How does a binder grip a surface made largely of aromatic rings and other nonpolar side chains? Such groups offer few hydrogen bonds, so recognition generally depends on matching shapes and excluding water. That is the problem posed by this mostly helical site on the C-terminal domain of chloroplastic glutathione S-transferase F8 from Arabidopsis thaliana.

The target sequence is: CKKVKATTNVWLQVEGQQFDPNASKLAFERVFKGMFGMTTDPAAVQELEGKLQKVLDVYEARLAKSEFLAGDSFTLADLHHLPAIHYLLGTDSKVLFDSRPKVSEWIKKISARPAWAKVIDLQKQ

The starting binder is a nanobody of 126 residues: EVQLVESGGGLVQPGGSLRLSCAASGRTSSIYEMAWYRQAPGKGRELVAGILKYDLKFYADSVKGRFTISRDNAKNTLYLQMNSLRPEDTAVYYCVAVIRENSDPIAPGSNVTLYWGQGTLVTVSS

Folding the sequences together gives this model.
């Protein structure tokens, strides 16, 4: 369906242009730097969390009206969020997700999907 | 015990390309995060690129857009594709792996063990 494909493409763009730049840099600051002996920049963390909160507020409003980001069905637009979320849930930044009920519920749903299990299995190879 | 062996270094002209490889052996199932570092003569080591579990990737600003980190988990091999090379990219490039007991997310400040390869020299010069 052209409408479903177009909506999925919109939410893939939102993930790539709004979510991922902020979430990935936050994971760099809070997770990667610690693993490799670098010092987290607190000002960068504050700025990135501020930007990510605004993105997640948009997601919270969307997910109040839609089961998944692009509609009633799970799509790649949902799946692409999980790598960065995986790392951030292990940090103090997890509150950004936990404090938003629809976002939190969505994360649990998409994390339980077979598509994510397949990604996990590919990493084990 | 994990062993890391880098290869693919050499002499290349400015604007050229090289692909570095890092073959991991030993307890490779405990490796989830890897990185490339480099050390130019007389300088400290600096991060070039890193890759986390599920292929989340990071790059130093000086190489973003020119270098690509990737890995093949089936071959236990990390790669660095280096394009548009400049004289300032001249350095010994080191592969680094994080060893940990399980795949769970690592909290900030958690202790991990780093293993370093012996390095491969990249020289960018006319």
């Amino acid at each position: 369906c052209k409408k479903v494909k177009a909506t999925t493409n919109v939410w893939l763009q939102v993930e790539g242009q709004q979510f991922d730049p902020n979430a990935s840099k936050l994971a760099f600051e809070r997770v990667f730097k610690g693993m490799f002996g670098m010092t987290t920049d607190p000002a960068a963390v504050q700025e990135l969390e501020g930007k990510l909160q605004k993105v997640l507020d948009v997601y919270e409003a969307r997910l109040a009206k839609s089961e998944f980001l692009a509609g009633d069905s799970f799509t790649l637009a949902d799946l692409h969020h999980l790598p960065a979320i995986h790392y951030l849930l292990g940090t103090d930044s997890k509150v950004l997700f936990d404090s938003r009920p629809k976002v939190s519920e969505w994360i649990k749903k998409i994390s339980a999907r077979p598509a994510w299990a397949k990604v996990i299995d590919l990493q084990k190879q | 015990e994990v062993q890391l062996v880098e290869s693919g270094g050499g002499l290349v002209q400015p604007g050229g390309s090289l692909r570095l490889s890092c073959a991991a052996s030993g307890r490779t199932s405990s490796i989830y995060e890897m990185a490339w570092y480099r050390q130019a003569p007389g300088k400290g080591r600096e991060l070039v690129a890193g890759i986390l579990k599920y292929d989340l990737k990071f790059y130093a600003d000086s190489v973003k857009g020119r270098f690509t980190i990737s890995r093949d988990n089936a071959k236990n091999t990390l790669y660095l594709q280096m394009n548009s090379l400049r004289p300032e990219d001249t350095a010994v490039y080191y592969c680094v792996a994080v060893i940990r007991e399980n795949s769970d997310p690592i909290a900030p400040g958690s202790n991990v063990t780093l293993y370093w390869g012996q390095g491969t020299l990249v020289t960018v010069s006319s």

All structures and binding effects described here are computed, not measured. Numbering runs sequentially along each chain and follows no antibody scheme. Each design is compared with the parent sequence, meaning the best one so far, and CDR1, CDR2 and CDR3 are the binder's three recognition loops.

Problem: Binder Lys53, in CDR2, rests against target Tyr87 and hydrogen-bonds to it through its backbone. How would K53R change the interaction?

Solution: It is predicted to strengthen it, and K53R is carried forward. Arg53 keeps both contacts and reaches target Gln123. Among other shifts, binder Leu56 meets target Pro83 and Tyr87, while binder Asn73 loses a hydrogen bond to Gln123. Arginine's broad, polar tip may suit this edge of the site.

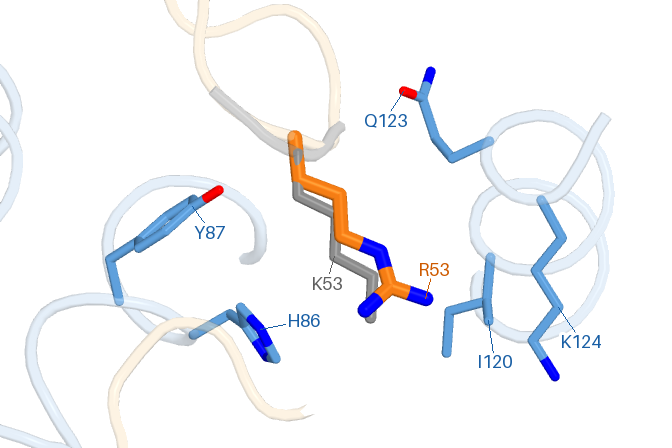
K53R is shown near target Tyr87 and Gln123, with the old side chain gray, the new one orange and target residues blue. Each close-up shows one of several predicted models, with close polar atoms joined by dashes; some don't hold up in repeat predictions, and the text doesn't count them.

Problem: Binder Leu52, in CDR2, lies against target Phe32 and Tyr87. What is the expected outcome of L52Y relative to the parent sequence?

Solution: Binding is likely to be greatly impaired. Tyr52 touches the same rings, but binder Ala35 and Leu47 lose contact with target Phe32 as binder Glu33 gains it. The larger side chain may disturb the surrounding fit.

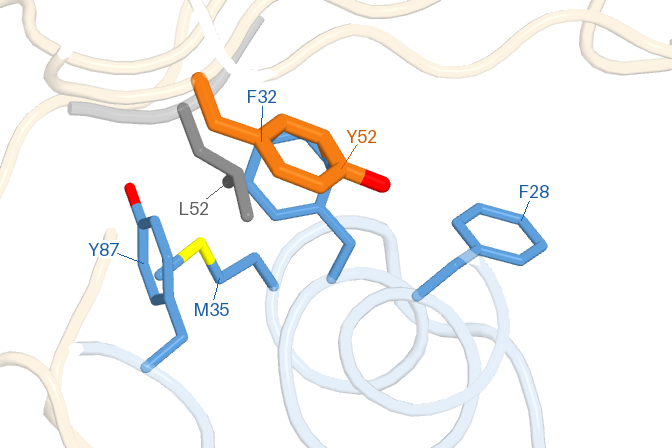
L52Y is shown with target Phe28, Phe32, Met35 and Tyr87.

Problem: Binder Phe58, in CDR2, contacts target Ser24, Phe28 and Phe32. If you tried F58M, what would you anticipate?

Solution: A large decline in predicted binding. This design cannot be placed reliably on the target, so its contacts are unknown. Flexible methionine may be a poor replacement for a flat ring among aromatic neighbours.

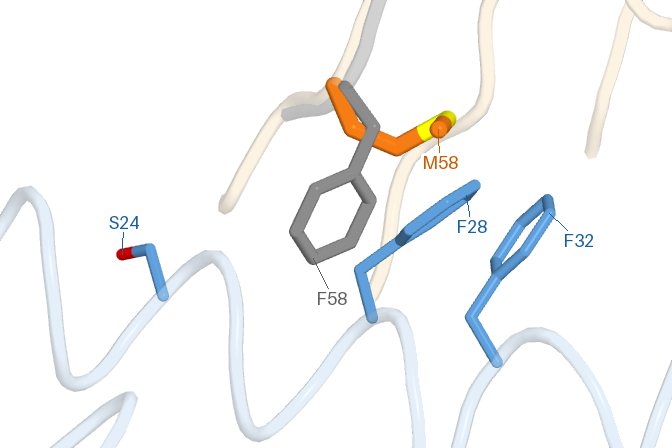
F58M is laid onto the parent's pose beside target Ser24, Phe28 and Phe32.

Problem: Binder Arg53 touches target Tyr87 and Gln123, with a backbone hydrogen bond to Tyr87. Is binding preserved, improved or reduced following R53L?

Solution: Sharply reduced, by prediction. Leu53 retains those contacts, but binder Glu33 and Ala35 part from target Phe36 and Phe32, respectively, and binder Tyr54 loses its hydrogen bond to Gln123. Arginine's length or charge may help seat the wider interface.

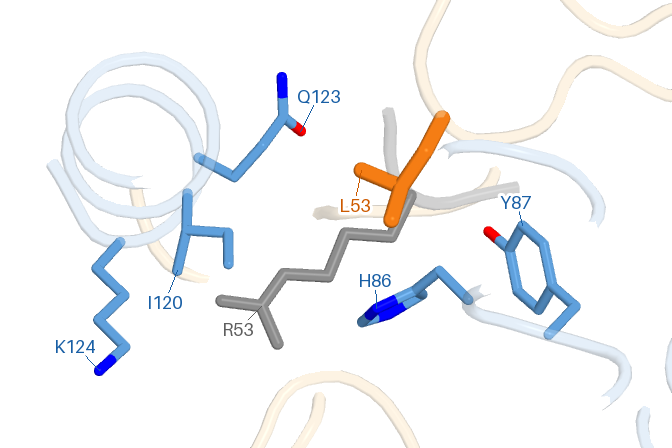
R53L appears with target Tyr87, Gln123 and Lys124.

Problem: Binder Leu114, in CDR3, sits against target Phe36. How would L114F change the interaction?

Solution: It is expected to weaken it greatly. No trustworthy bound arrangement emerges, so contacts cannot explain the result. Possibly a rigid ring does not fit the space that leucine occupies.

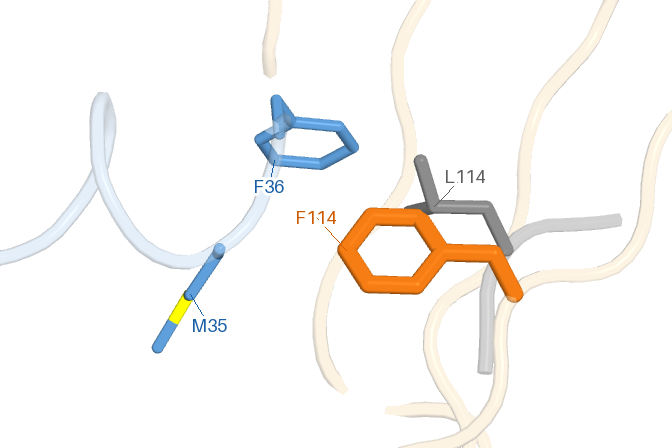
L114F is shown beside target Met35 and Phe36.

Problem: Binder Gly50, in CDR2, only grazes target Phe32. How is G50D expected to compare with the parent sequence?

Solution: Binding is likely to be severely impaired, and the design's placement is uncertain. A plausible reason is that aspartate adds bulk and charge beside a nonpolar ring, where shedding water is costly for a carboxylate.

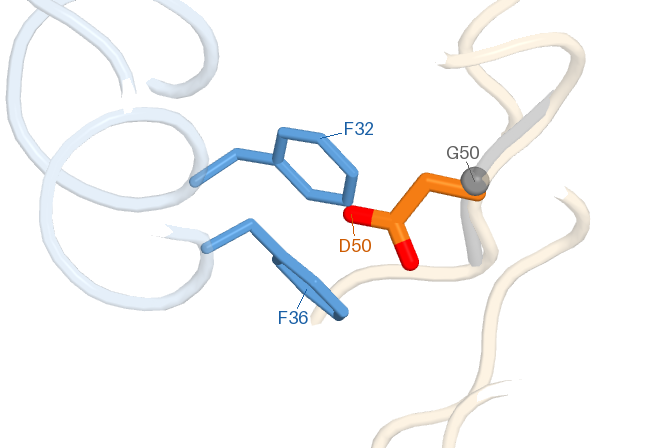
G50D is overlaid on the parent's pose near target Phe32 and Phe36.

Problem: In the parent sequence, binder Ile106 of CDR3 leans on target Tyr87. What would you anticipate from I106F?

Solution: A decline in computed binding. Phe106 still meets Tyr87, but binder Ala35 loses target Phe32. The ring finds no new partner and may shift the packing elsewhere.

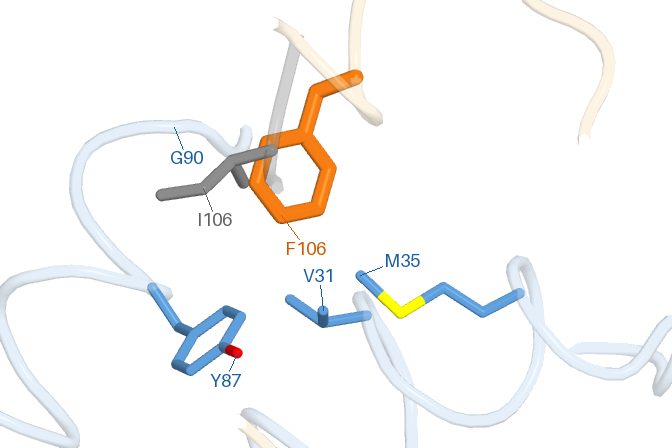
I106F is shown near target Met35 and Tyr87, with the old binder laid onto the new pose.

Problem: Binder Ile51, in CDR2, has only marginal contact with target Phe32. Does I51L preserve, improve or reduce binding?

Solution: It reduces predicted binding. Leu51 is just as peripheral, so the contacts offer no explanation. The altered branching might affect how the loop is supported.

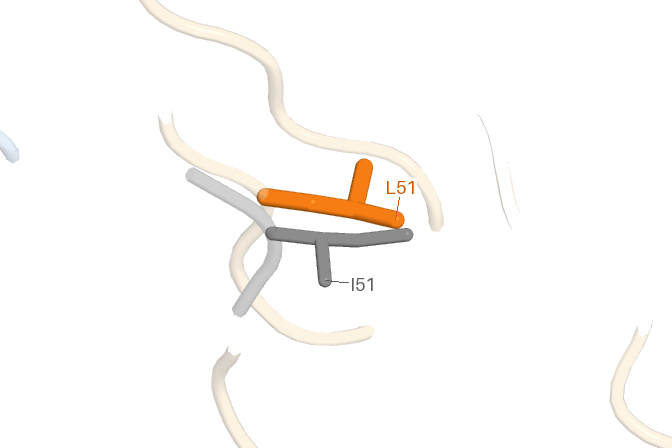
I51L is shown with no target residue close enough to draw.

Problem: Binder Tyr54, in CDR2, nestles among target Pro83, His86, Trp116, Val119, Ile120 and Gln123, and its backbone hydrogen-bonds to Gln123. How would Y54F change the interaction?

Solution: It is predicted to strengthen it, so Y54F joins K53R in the parent sequence. Phe54 keeps the same packing partners, although the backbone hydrogen bond disappears. This largely nonpolar pocket probably prefers a ring with no hydroxyl to bury.

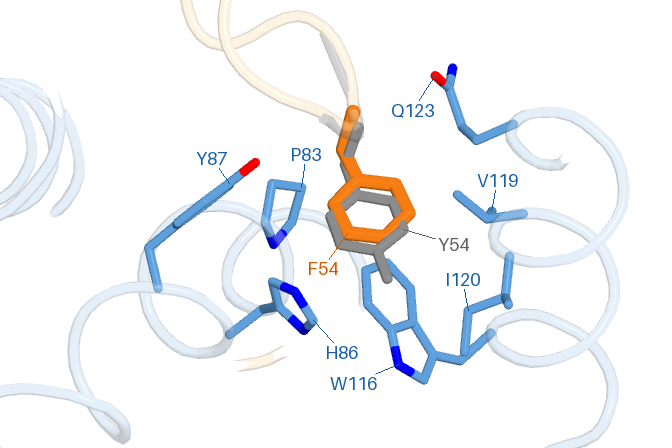
Y54F is shown among target Pro83, His86, Trp116, Val119, Ile120 and Gln123.

Problem: Binder Leu114 contacts target Phe36. What outcome is expected for L114V relative to the new parent sequence?

Solution: Binding is likely to be much poorer. Val114 loses Phe36 and merely brushes target Met35. New contacts elsewhere, including binder Tyr37 with Phe36 and binder Arg100 with Met35, do not compensate. Together with L114F, this suggests that both leucine's reach and its shape matter.

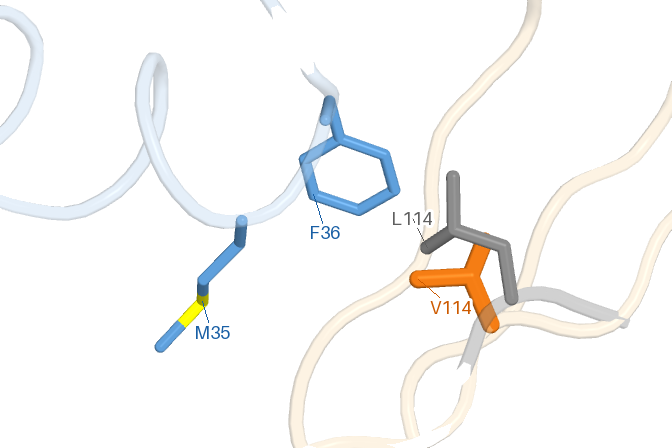
L114V appears alongside target Met35 and Phe36.

Problem: Binder Leu52 touches target Phe32 and Tyr87. If you tried its isomer through L52I, what would you anticipate?

Solution: A steep decline in modelled binding. Ile52 keeps both partners, and binder Tyr37 gains packing and a hydrogen bond with target Phe36. However, binder Glu33, Ala35 and Phe58 lose target Phe36, Phe32 and Ser24, respectively. Branching nearer the backbone may change how the whole face settles.

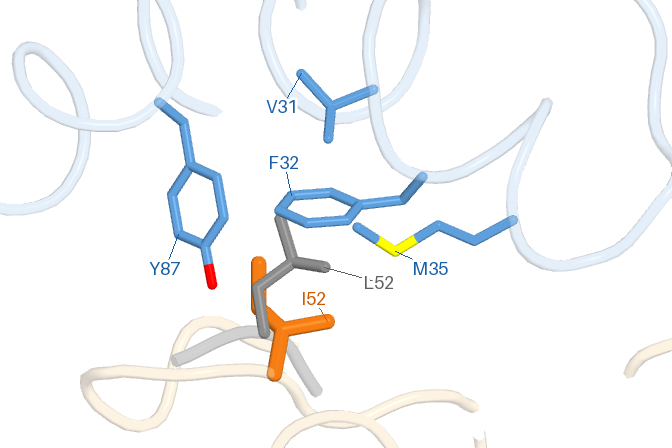
L52I is shown with target Val31, Phe32, Met35 and Tyr87.

Problem: With binder Leu52 still against target Phe32 and Tyr87, is binding preserved, improved or reduced following L52K?

Solution: Greatly reduced, according to the prediction, which yields no dependable bound structure. Placing a charge between these rings is probably costly, and the tyrosine and isoleucine designs suggest that losing leucine's shape matters too.

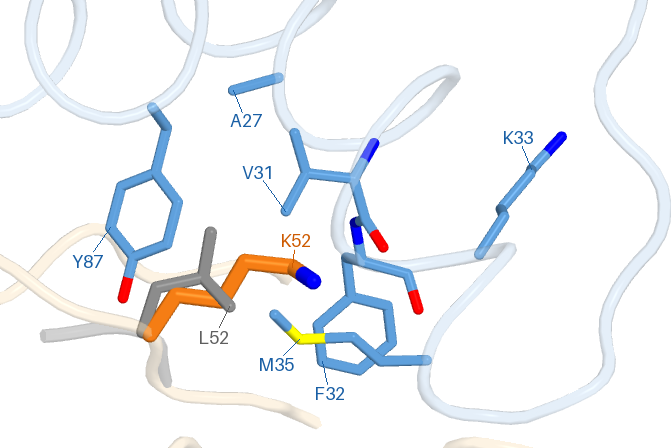
L52K is laid onto the parent's pose near target Phe32, Met35 and Tyr87.

Problem: Binder Phe58 rests on target Ser24, Phe28 and Phe32. How would F58I change the interaction?

Solution: It is predicted to weaken it severely. The binding geometry is too uncertain to assign contacts, but the result suggests that nonpolar character alone cannot replace the ring.

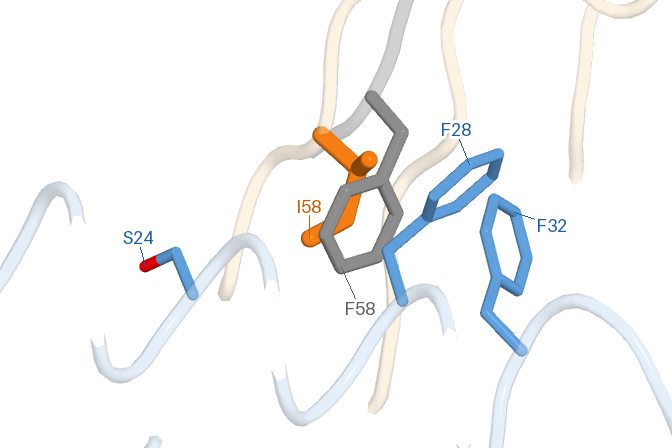
F58I appears with target Ser24, Phe28 and Phe32.

Problem: Binder Val98, in CDR3, touches target Phe36. What is the expected outcome of V98A relative to the parent sequence?

Solution: Binding is likely improved, and V98A is kept alongside K53R and Y54F. Although smaller, Ala98 retains Phe36 and adds target Met35. Trimming the side chain may let this part of the target approach more closely.

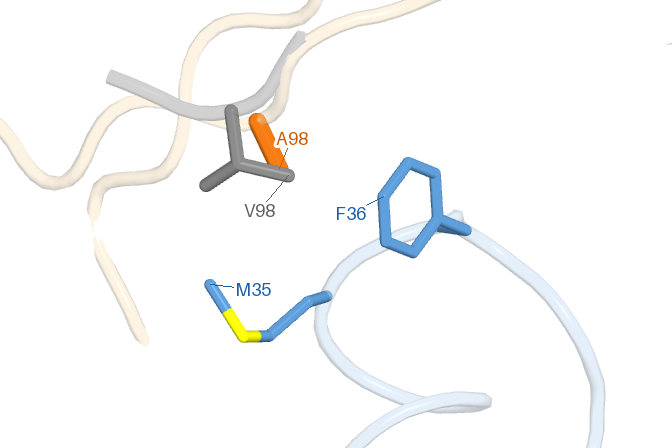
V98A is shown next to target Met35 and Phe36.

Problem: In the updated parent sequence, binder Phe58 still spans target Ser24, Phe28 and Phe32. What would you anticipate from F58L?

Solution: A large decline in predicted binding. Leu58 keeps only Phe28. Among other changes, binder Ala98 loses target Met35, and binder Lys64 comes near the like-charged target Lys25. Leucine probably covers too little of the patch, and repulsion may add to the cost.

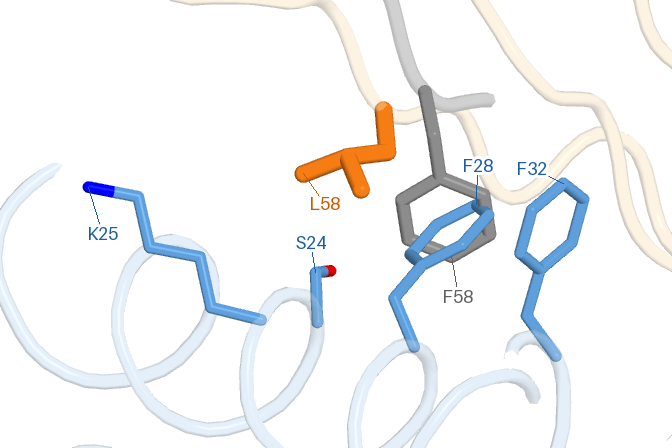
F58L is shown with target Ser24, Lys25, Phe28 and Phe32.

Problem: Binder Phe58 has those same target partners, Ser24, Phe28 and Phe32. With Y54F and V98A now present, does F58M preserve, improve or reduce binding?

Solution: It reduces computed binding. Here the design can be placed: Met58 touches only Phe28, and binder Val112 loses target Met35. This supports the inference that the ring's breadth is what bridges the patch.

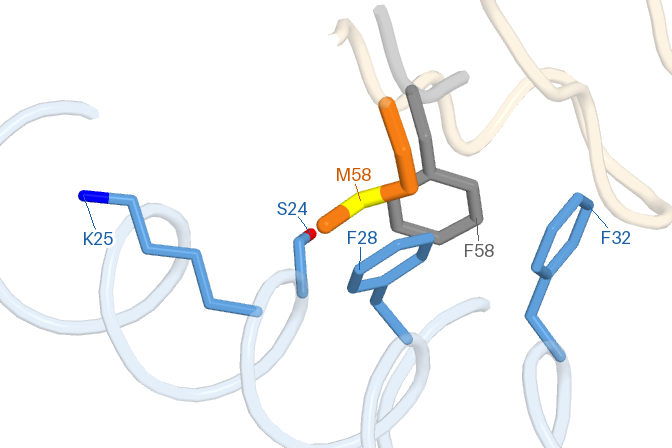
F58M appears beside target Ser24, Lys25, Phe28 and Phe32.

Problem: Binder Arg53 now lies against target Tyr87 and bonds to it through its backbone. How would R53F change the interaction?

Solution: It is expected to weaken it. Phe53 keeps the hydrogen bond but moves its packing to target Gln123 and Lys124. Binder Phe54 trades Gln123 for Tyr87, binder Asn73 gains a hydrogen bond to Gln123, and binder Ala98 loses target Met35. As with leucine, a nonpolar side chain seems less suited here than a long, charged one.

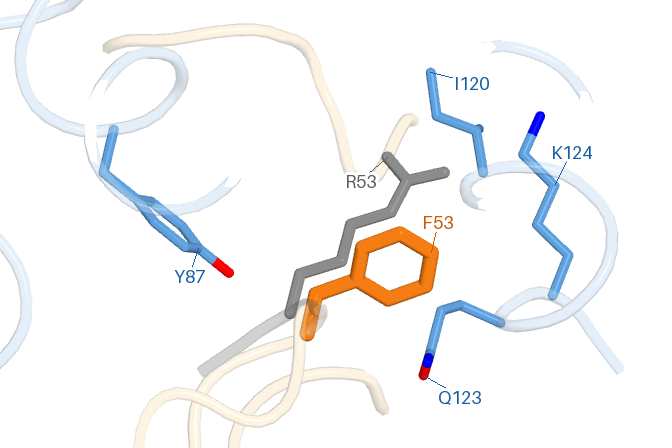
R53F is shown with target Tyr87, Ile120, Gln123 and Lys124.

The best design overall carries the substitutions K53R, Y54F and V98A. It is predicted to bind far better than the starting nanobody, and its interface is modelled with confidence.

Its sequence is: EVQLVESGGGLVQPGGSLRLSCAASGRTSSIYEMAWYRQAPGKGRELVAGILRFDLKFYADSVKGRFTISRDNAKNTLYLQMNSLRPEDTAVYYCVAAIRENSDPIAPGSNVTLYWGQGTLVTVSS

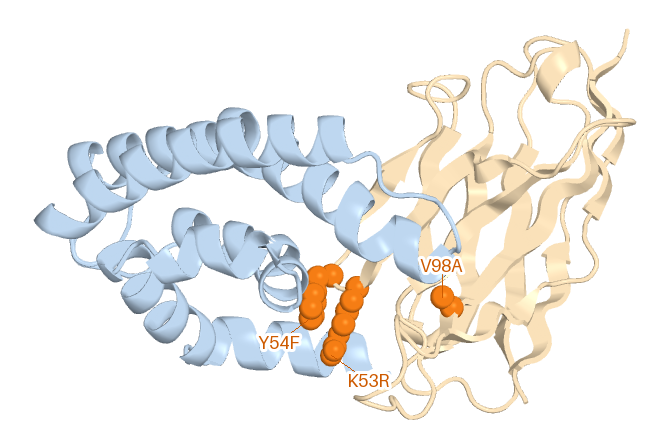
The whole final complex is shown with the target pale blue, the binder pale orange and the side chains of K53R, Y54F and V98A as orange spheres.

For this target, the predictions favor closely fitted nonpolar side chains, with CDR2 carrying much of the interface. Binder position 54 does better with phenylalanine than tyrosine in the pocket around target Trp116 and Ile120. Position 58 favors a phenylalanine ring across target Ser24, Phe28 and Phe32, and position 52 favors leucine against target Phe32 and Tyr87. Position 53 is the polar exception, where arginine outperforms lysine and both nonpolar replacements.

Around target Met35 and Phe36, the predictions favor a small alanine at binder position 98 and leucine at 114. Binder Glu33, Ala35, Leu47, Leu56 and Val96 also line the modelled interface, though their preferences are untested. The changes to avoid, on these predictions, are adding charge at binder positions 50 or 52, removing the ring at 58, resizing the side chain at 114, and introducing aromatic bulk at 52 or 106. Even exchanging leucine and isoleucine, at 51 or 52, is predicted to cost binding.